# Fitting an antibody to an Mrr endonuclease domain

This site mixes greasy side chains with charged and polar loops, so a binder must cover hydrophobic surface while supplying partners for the polar groups it takes out of water. The target is a type IV restriction endonuclease Mrr domain-containing protein from an unclassified Sulfurospirillum.

Target sequence: MADLKYIVEFMSSKGKIFKSSQKIDLNLLQSRKKLDVFICVDLKGFYNIIFHTNQKSRITLASIDSIFELENKIIAHQKHNNKFKYLLISQAALCSKAKDILKQRGWRVYNDLV

Starting antibody Fv: VH: QVQLVQSGAEVKKPGSSVKVSCKASGGSLSNYVVSWVRQAPGQGLEWMGWIIPLLGLTNYAQKFQGRVIITADESSNTAYMELNSLKSEDTAVYYCAKTEDSAFRVSDKSKNYALGIWGQGTMVTVSS VL: DIVLTQTPLSLPVSLGDQASISCRSSQSLLHSDGNTYFHWYLQKPGQSPKLLIYKVSNRASGVPDRFSGSGSGTDFTLKISRVEAEDLGVYFCSQATQGMRITFGAGTKLELK

Modelled complex:
């Protein structure tokens, strides 16, 4: 599981700087998925919801369905004008269909292969 | 430190709705879990649900699912609880309460989920 | 839902007595993260509840050391070594284990004989 410092340093290496960063407590989302979720406010004030997976196997459609399930819990509670940006950090390659679906939804995808 | 001040007492008819407010001072509610707990006269405490204002994420007790709506307004630092289709059994004092620690704390060891700060309570009387 | 059963429901005491309140859970409150999300609250007459003990045995700020909590799994105890007048009121046990979905015990009224 990735800690907050790792995520902030990784995103900084990609040229993204945050003025605040927090890790979401997955128990409050009632999730036992092996994903880490972060909320990072960028310098423009936009909320970046960052998903990180340590999955070593290829990211499939089933893998991203798990991510979308968590996203829906977060999105379903929005009541204001703020827009969330969504990012996935994965060490494993994505299958082409999974990558296309994420791009179609406007997600940014990063690879942090160790 | 952080204080929670609730709206005043209300008298309602059966079938109507009530919306109770909970305004924080001395700190933001955004990153905390805000719960609503009620207490009928002479009875114990009953959890209704919670919200994390930053996310708008809610969790409702099954008994109130479909009748309760918990919301928050970050600009006014206020949480709200709305209870619909009121019955005489809903006559109670309604409390808001919050965790002392952020919902986004990274340390599993320090997490406690306890309600450390409570509002003064709002009496809601439902009578015909 | 996790059910908490408090005993006794009423506890008459004299000032200076030791008091003991039990709370039993319908299932273990040990979370997979290693925490036990079990708490005690005190509600004095005409007041809001106040946090007394969090995570079984940790006293909240300003709580005197005559209050102690113990227990594990399904069985928990609150002890007051020497009851003072300010300790009178209703004690509630509480759990928040699964997704911070809260339940309370029915309460124990600590009152003078």
């Amino acid at each position: 599981m990735a800690d907050l410092k790792y995520i902030v340093e990784f995103m900084s290496s990609k040229g993204k700087i945050f003025k605040s960063s927090q890790k979401i407590d997955l128990n409050l989302l009632q999730s036992r998925k092996k994903l880490d979720v972060f909320i990072c406010v960028d310098l423009k004030g936009f909320y970046n919801i960052i998903f990180h997976t340590n999955q070593k196997s290829r990211i499939t459609l089933a893998s991203i369905d798990s991510i979308f399930e968590l996203e829906n819990k977060i999105i379903a509670h929005q009541k204001h004008n703020n827009k969330f940006k969504y990012l996935l950090i994965s060490q494993a390659a994505l299958c082409s269909k999974a990558k296309d679906i994420l791009k179609q939804r406007g997600w940014r995808v990063y690879n942090d292969l160790v | 430190q952080v204080q929670l001040v609730q709206s005043g007492a209300e008298v309602k008819k059966p079938g109507s709705s009530v919306k109770v407010s909970c305004k924080a001072s001395g700190g933001s509610l955004s990153n905390y879990v805000v719960s609503w707990v009620r207490q009928a006269p002479g009875q114990g405490l009953e959890w209704m649900g919670w919200i994390i204002p930053l996310l708008g994420l809610t969790n409702y007790a099954q008994k109130f699912q479909g009748r309760v709506i918990i919301t928050a307004d970050e600009s006014s630092n206020t949480a709200y609880m709305e209870l619909n289709s009121l019955k005489s059994e809903d006559t109670a004092v309604y409390y808001c309460a919050k965790t002392e620690d952020s919902a986004f704390r990274v340390s599993d060891k320090s997490k406690n989920y306890a309600l450390g700060i409570w509002g003064q309570g709002t009496m809601v009387t439902v009578s015909s | 839902d996790i059910v908490l059963t408090q005993t006794p429901l009423s506890l008459p005491v004299s000032l200076g007595d030791q008091a003991s309140i039990s709370c039993r859970s319908s299932q273990s409150l040990l979370h997979s993260d290693g925490n036990t999300y079990f708490h005690w609250y005190l509600q004095k007459p005409g007041q809001s509840p106040k946090l007394l003990i969090y995570k079984v045995s940790n006293r909240a700020s300003g709580v005197p050391d005559r209050f102690s909590g113990s227990g594990s799994g399904t069985d928990f105890t609150l002890k007051i070594s020497r009851v003072e007048a300010e300790d009178l009121g209703v004690y509630f046990c509480s759990q928040a284990t699964q997704g911070m979905r809260i339940t309370f015990g029915a309460g124990t009224k600590l009152e003078l004989k």

Numbering is sequential along each chain. Antibody residues are marked heavy or light, and all others are the target's. Nothing here is measured: the structures are predictions, and each effect on binding is a computed judgement of the interface.

## The heavy-chain loops

What does heavy p.Thr58Gly do, where the threonine only grazes target His77? Predicted binding is much stronger, and this design becomes the current lead. Heavy Gly58 and Gly56 now form backbone-to-backbone hydrogen bonds with His77 and Lys79 respectively, and heavy Ile51 meets His80. Losing the branched side chain probably lets the two backbones approach.

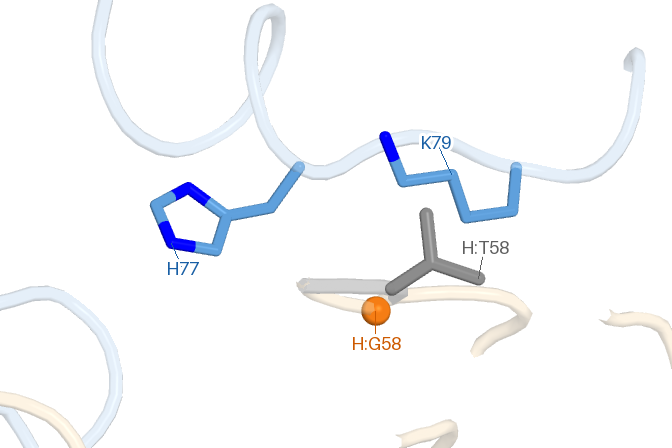
Heavy p.Thr58Gly near His77 and Lys79, overlaid on the new pose, with the old residue gray, the new orange and the target blue. Throughout, dashed lines are the polar contacts of just the one model drawn; a bond that most other predictions lack is treated as absent in the text.

How do heavy p.Asn31Asp and p.Asn59Val fare, replacing one asparagine that brushes Gln22 and another that rests on His77? The pair scores far below the current lead. The aspartate has no steady partner, the valine meets Gln30, and the pose shifts, losing the Lys79 backbone bond. Either replacement could be responsible.

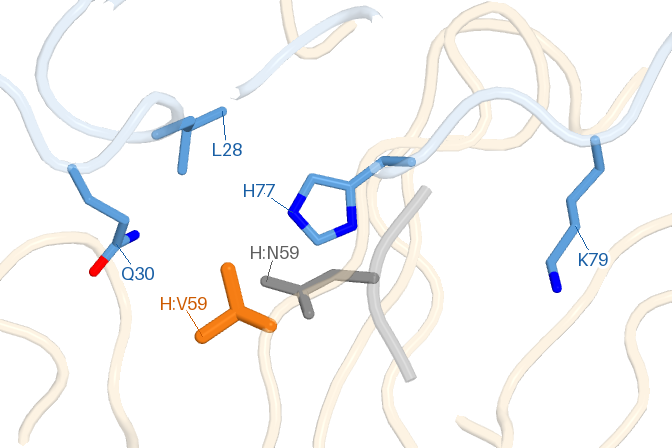
Heavy p.Asn59Val with target Leu28, Gln30, His77 and Lys79.

What about heavy p.Asn59Asp, beside His77, with heavy p.Tyr113Met, whose tyrosine hydrogen-bonds to Asp25 and Asn27 and covers Leu28? Predicted binding is greatly reduced. The aspartate still touches His77, but methionine keeps none of the tyrosine's contacts, making it the likelier cause.

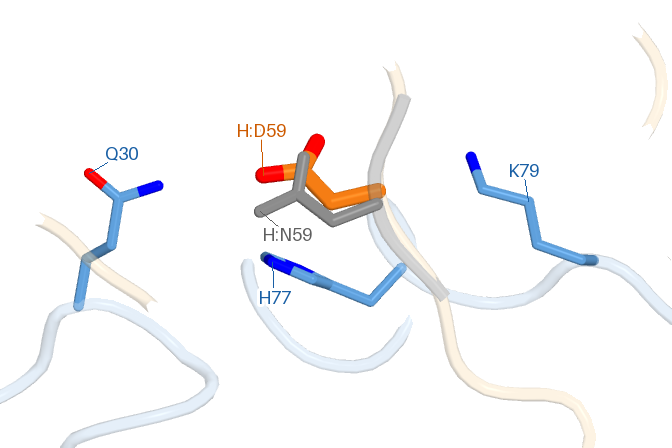
Heavy p.Asn59Asp with target Gln30, His77 and Lys79.

What follows from heavy p.Asn31Lys, at the asparagine that skims Gln22? Predicted binding is essentially unchanged, and the replacement is not kept. Lysine lies against Gln22, a contact that apparently adds little.

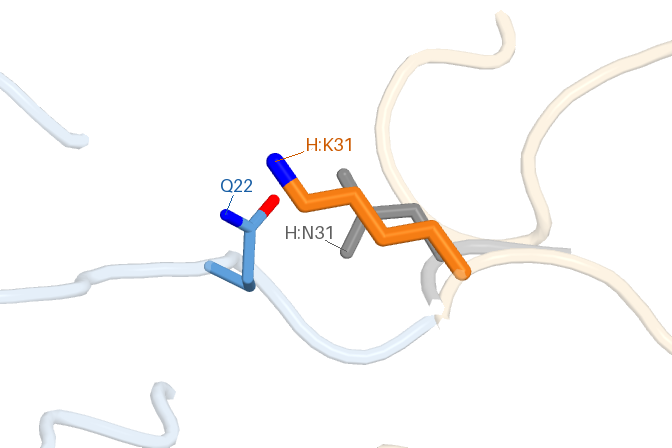
Heavy p.Asn31Lys beside target Gln22.

How do heavy p.Glu100Leu and p.Arg105Tyr compare, when the glutamate has no steady contact and the arginine only brushes Asp25? Predicted binding is improved, and both join the current lead. The tyrosine lies against Lys23 and Asp25 and pairs its backbone with that of Lys23, while heavy Phe104 reaches Ile39. The leucine makes no steady contact but could contribute indirectly.

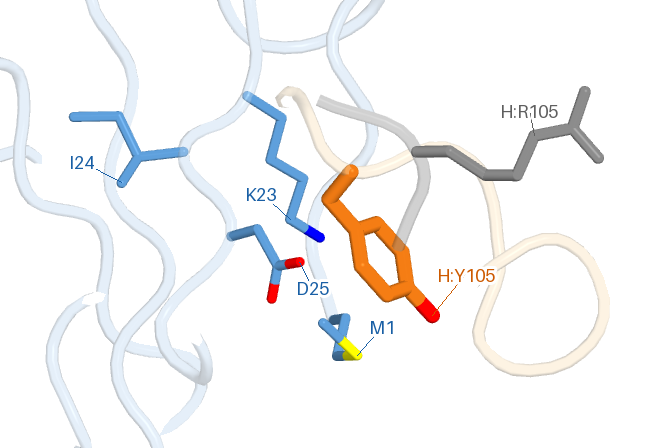
Heavy p.Arg105Tyr with target Lys23, Ile24 and Asp25.

What does heavy p.Leu54Phe change, where the leucine makes a backbone hydrogen bond to Tyr47? It is predicted to be tolerated, with no clear gain, and is not adopted. The bond persists and the ring meets Ile39 and Val41, but heavy Leu57 leaves Phe84, possibly offsetting the added packing.

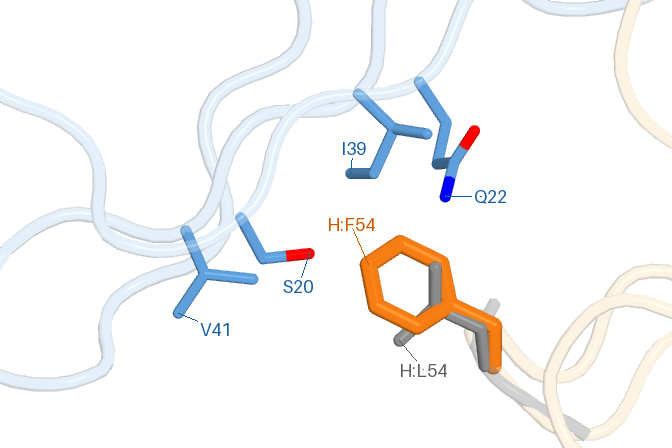
Heavy p.Leu54Phe with target Ser20, Gln22, Ile39 and Val41.

## Around the target's Asn27 loop

What comes of light p.Gln98Asp, whose glutamine scarcely reaches Gln30? Predicted binding is about the same, so the current lead stands. The aspartate and heavy Asn59 both hydrogen-bond to Gln30, while light His31 takes over from light Asp33 in bonding Asn27. This looks like an even trade of polar contacts.

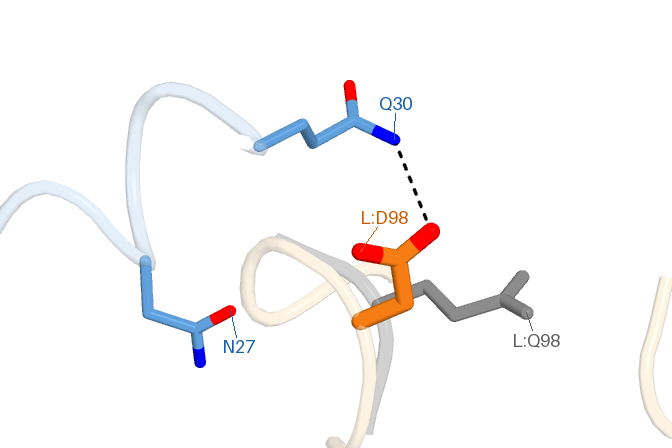
Light p.Gln98Asp with target Asn27 and Gln30.

How does light p.Gly99Lys fare, at a glycine in faint contact with Asn27, Leu28 and Gln30? It is predicted to be severely damaging. Lysine leans on Gln30, while the heavy chain loses its bonds to Tyr47 and Lys79. Bulk here may disturb the seating of the whole antibody.

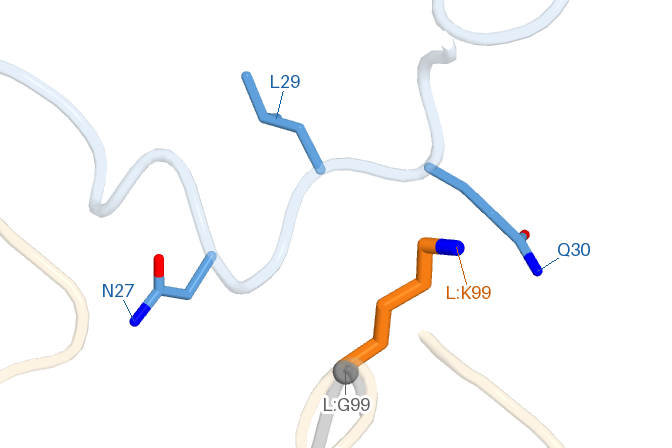
Light p.Gly99Lys overlaid on the new pose, with target Asn27, Leu29 and Gln30.

What if heavy p.Tyr113His accompanies light p.Met100Leu, changing the tyrosine that bonds Asp25 and Asn27 and the methionine that shares Leu28 with it? Predicted binding is much weaker. Histidine bonds Asp25 but only rests against Asn27, leucine still meets Leu28, and heavy-chain contacts with His80 disappear. The smaller ring may span this loop poorly, though the round does not isolate it.

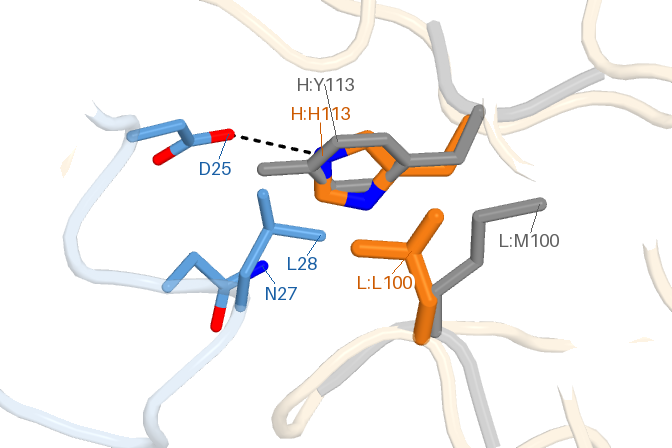
Heavy p.Tyr113His and light p.Met100Leu with target Asp25, Asn27 and Leu28.

What do heavy p.Gly56Asp and p.Tyr113Arg do, replacing a glycine backbone-bonded to Lys79 and His80 along with that same tyrosine? They score far below the current lead. Aspartate touches His77 and His80 and bonds to the Lys79 backbone, while arginine merely grazes Asn27 and Leu28. Altered backbone pairing and the missing tyrosine bonds may both matter.

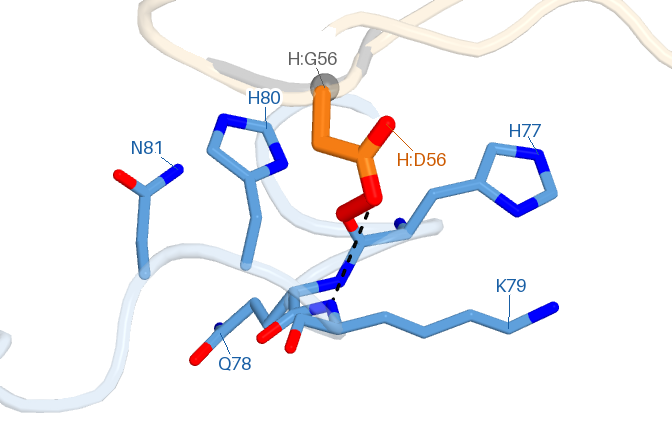
Heavy p.Gly56Asp overlaid on the new pose, with target His77, Gln78, Lys79 and His80.

And light p.Gly99Ser, at the glycine skirting Asn27, Leu28 and Gln30? Predicted binding is sharply reduced. Serine bonds to the Asn27 backbone and touches Leu28 and Gln30, yet heavy-chain contacts with Tyr47, Gln78 and His80 are lost. Together with the lysine result, this suggests a need for glycine's small size or backbone freedom.

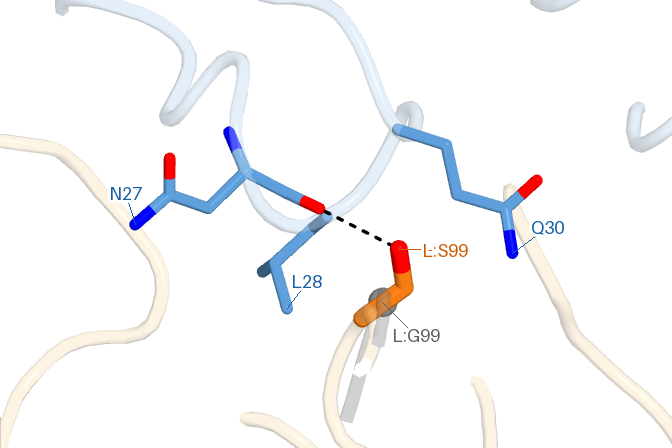
Light p.Gly99Ser with target Asn27, Leu28 and Gln30.

## Heavy CDR2, CDR3 and their light-chain neighbours

What happens with the reversions heavy p.Gly58Thr and p.Tyr105Arg, at residues backbone-bonded to His77 and Lys23 respectively? They are predicted to be highly damaging. Arginine keeps the Lys23 bond without the ring's packing, and the pose shifts, losing the His77 and Lys79 backbone bonds. This fits the preference for glycine seen in the first round.

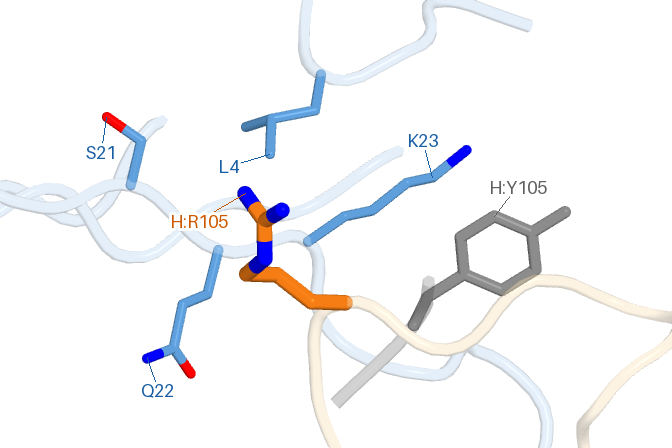
Heavy p.Tyr105Arg overlaid on the new pose, with target Ser21, Gln22 and Lys23.

How about heavy p.Tyr105Leu with light p.Arg101Ala, removing the ring on Lys23 and Asp25 and an arginine that skims Gln30? Predicted binding is weaker. Neither new residue holds a steady contact, and heavy Phe104 leaves Lys23 and Ile39. The tyrosine may help position its neighbour, though the light replacement could also contribute.

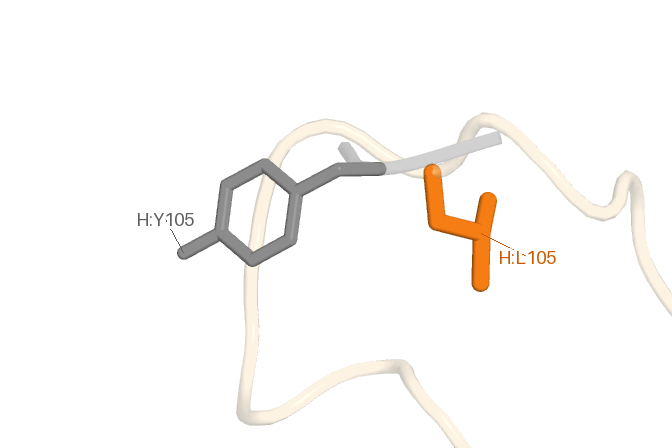
Heavy p.Tyr105Leu overlaid on the new pose, with no target residue near enough to draw.

What results from heavy p.Leu57Val and light p.Asp33Glu, where leucine contacts Ile74, His77, Gln78 and Phe84 and aspartate bonds Asn27? The design scores far below the current lead. In a shifted pose, valine touches Leu29 and Ile74, and glutamate keeps the Asn27 bond but approaches Asp25. Shorter hydrophobic reach and charge repulsion are both plausible causes.

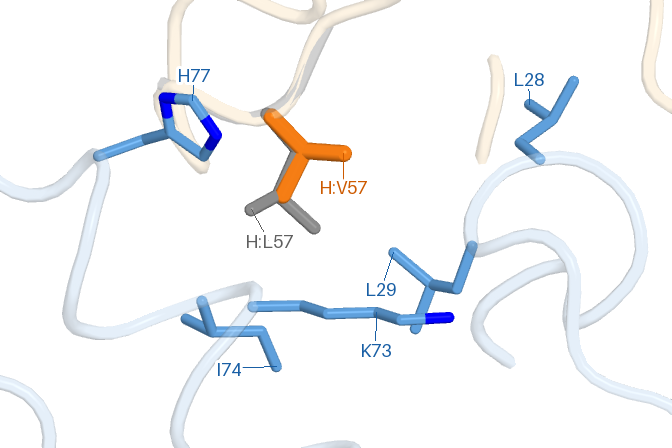
Heavy p.Leu57Val overlaid on the new pose, with target Leu29, Ile74 and His77.

What do heavy p.Tyr105Arg and p.Tyr113Ala bring, replacing the rings that between them contact Lys23, Asp25, Asn27 and Leu28? Predicted binding is far weaker. The antibody cannot be placed reliably, so no contacts are available to explain the result.

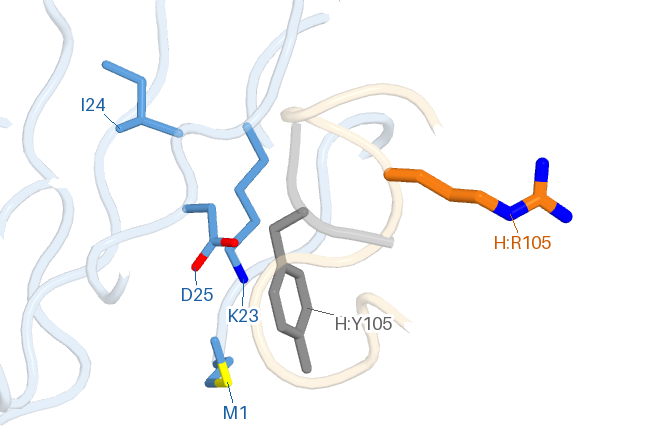
Heavy p.Tyr105Arg laid onto the earlier pose, with target Lys23, Ile24 and Asp25.

How do heavy p.Leu54Phe and p.Leu55Ile fare together, where the first leucine has a backbone bond to Tyr47 and the second touches Ile39? The pair is predicted to be advantageous and enters the current lead. Phenylalanine covers Ser20, Gln22, Ile39 and Val41, while isoleucine reaches Ile24, Ile39 and Phe84. Since phenylalanine alone changes little, the gain probably comes from isoleucine or from their joint fit.

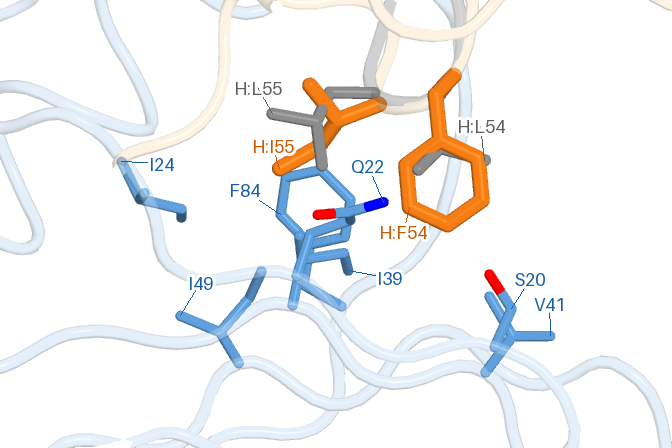
Heavy p.Leu54Phe and p.Leu55Ile with target Gln22, Ile24, Ile39, Val41 and Phe84.

What does heavy p.Tyr113Pro do alone, at the tyrosine spanning Asp25, Asn27 and Leu28? Predicted binding is reduced. Proline makes no steady contact, heavy Lys111 stops packing against Asp25, and light Asp33 loses its Asn27 bond. The tyrosine seems to support its neighbours' contacts as well as making its own.

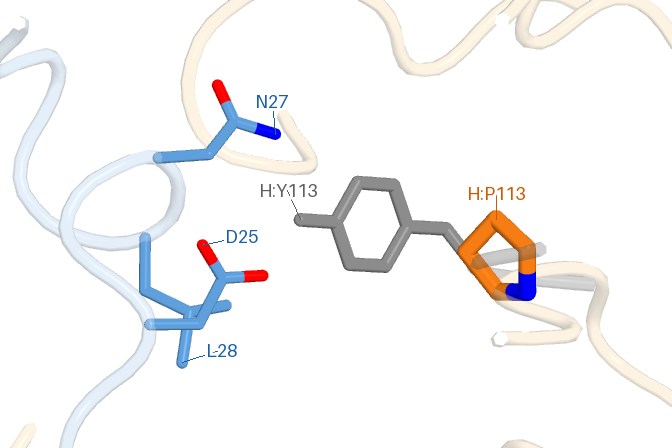
Heavy p.Tyr113Pro with target Asp25, Asn27 and Leu28.

## The whole interface

The best design carries heavy p.Leu54Phe, p.Leu55Ile, p.Thr58Gly, p.Glu100Leu and p.Arg105Tyr, and its predicted binding is much stronger than that of the start.

Final design: VH: QVQLVQSGAEVKKPGSSVKVSCKASGGSLSNYVVSWVRQAPGQGLEWMGWIIPFIGLGNYAQKFQGRVIITADESSNTAYMELNSLKSEDTAVYYCAKTLDSAFYVSDKSKNYALGIWGQGTMVTVSS VL: DIVLTQTPLSLPVSLGDQASISCRSSQSLLHSDGNTYFHWYLQKPGQSPKLLIYKVSNRASGVPDRFSGSGSGTDFTLKISRVEAEDLGVYFCSQATQGMRITFGAGTKLELK

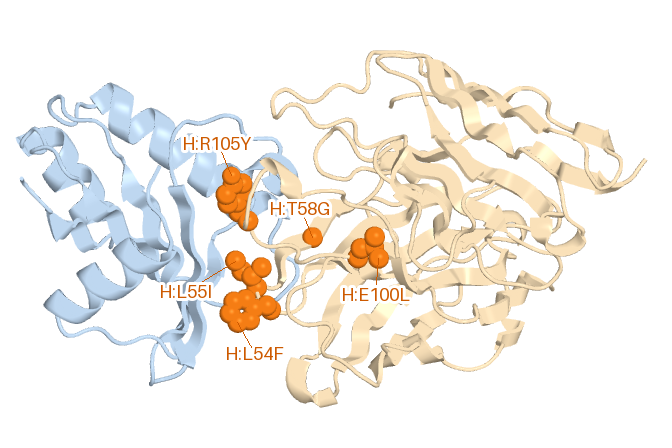
The final complex, with the target pale blue, the binder pale orange and the changed side chains as orange spheres.

The predictions favor backbone pairing with target His77 and Lys79 through heavy Gly58 and Gly56, with heavy Leu57 packed between them. Heavy Gly58 is the clearest single gain. On the hydrophobic patch around Ile39, they favor heavy Phe54 and Ile55 together. Along the stretch from Gln22 to Leu28, they favor aromatic rings: heavy Phe104, heavy Tyr105 and the hydrogen-bonding heavy Tyr113. Heavy Lys111 adds a salt bridge to Asp25, while heavy Trp50 and light Met100 cover Leu28, though no round isolates these three.

They argue against adding a side chain at light Gly99 or replacing heavy Tyr113 and, less certainly, against shortening heavy Leu57 or bringing negative charge toward Asp25. They also disfavor local contacts gained at the expense of heavy CDR2's fit against the target.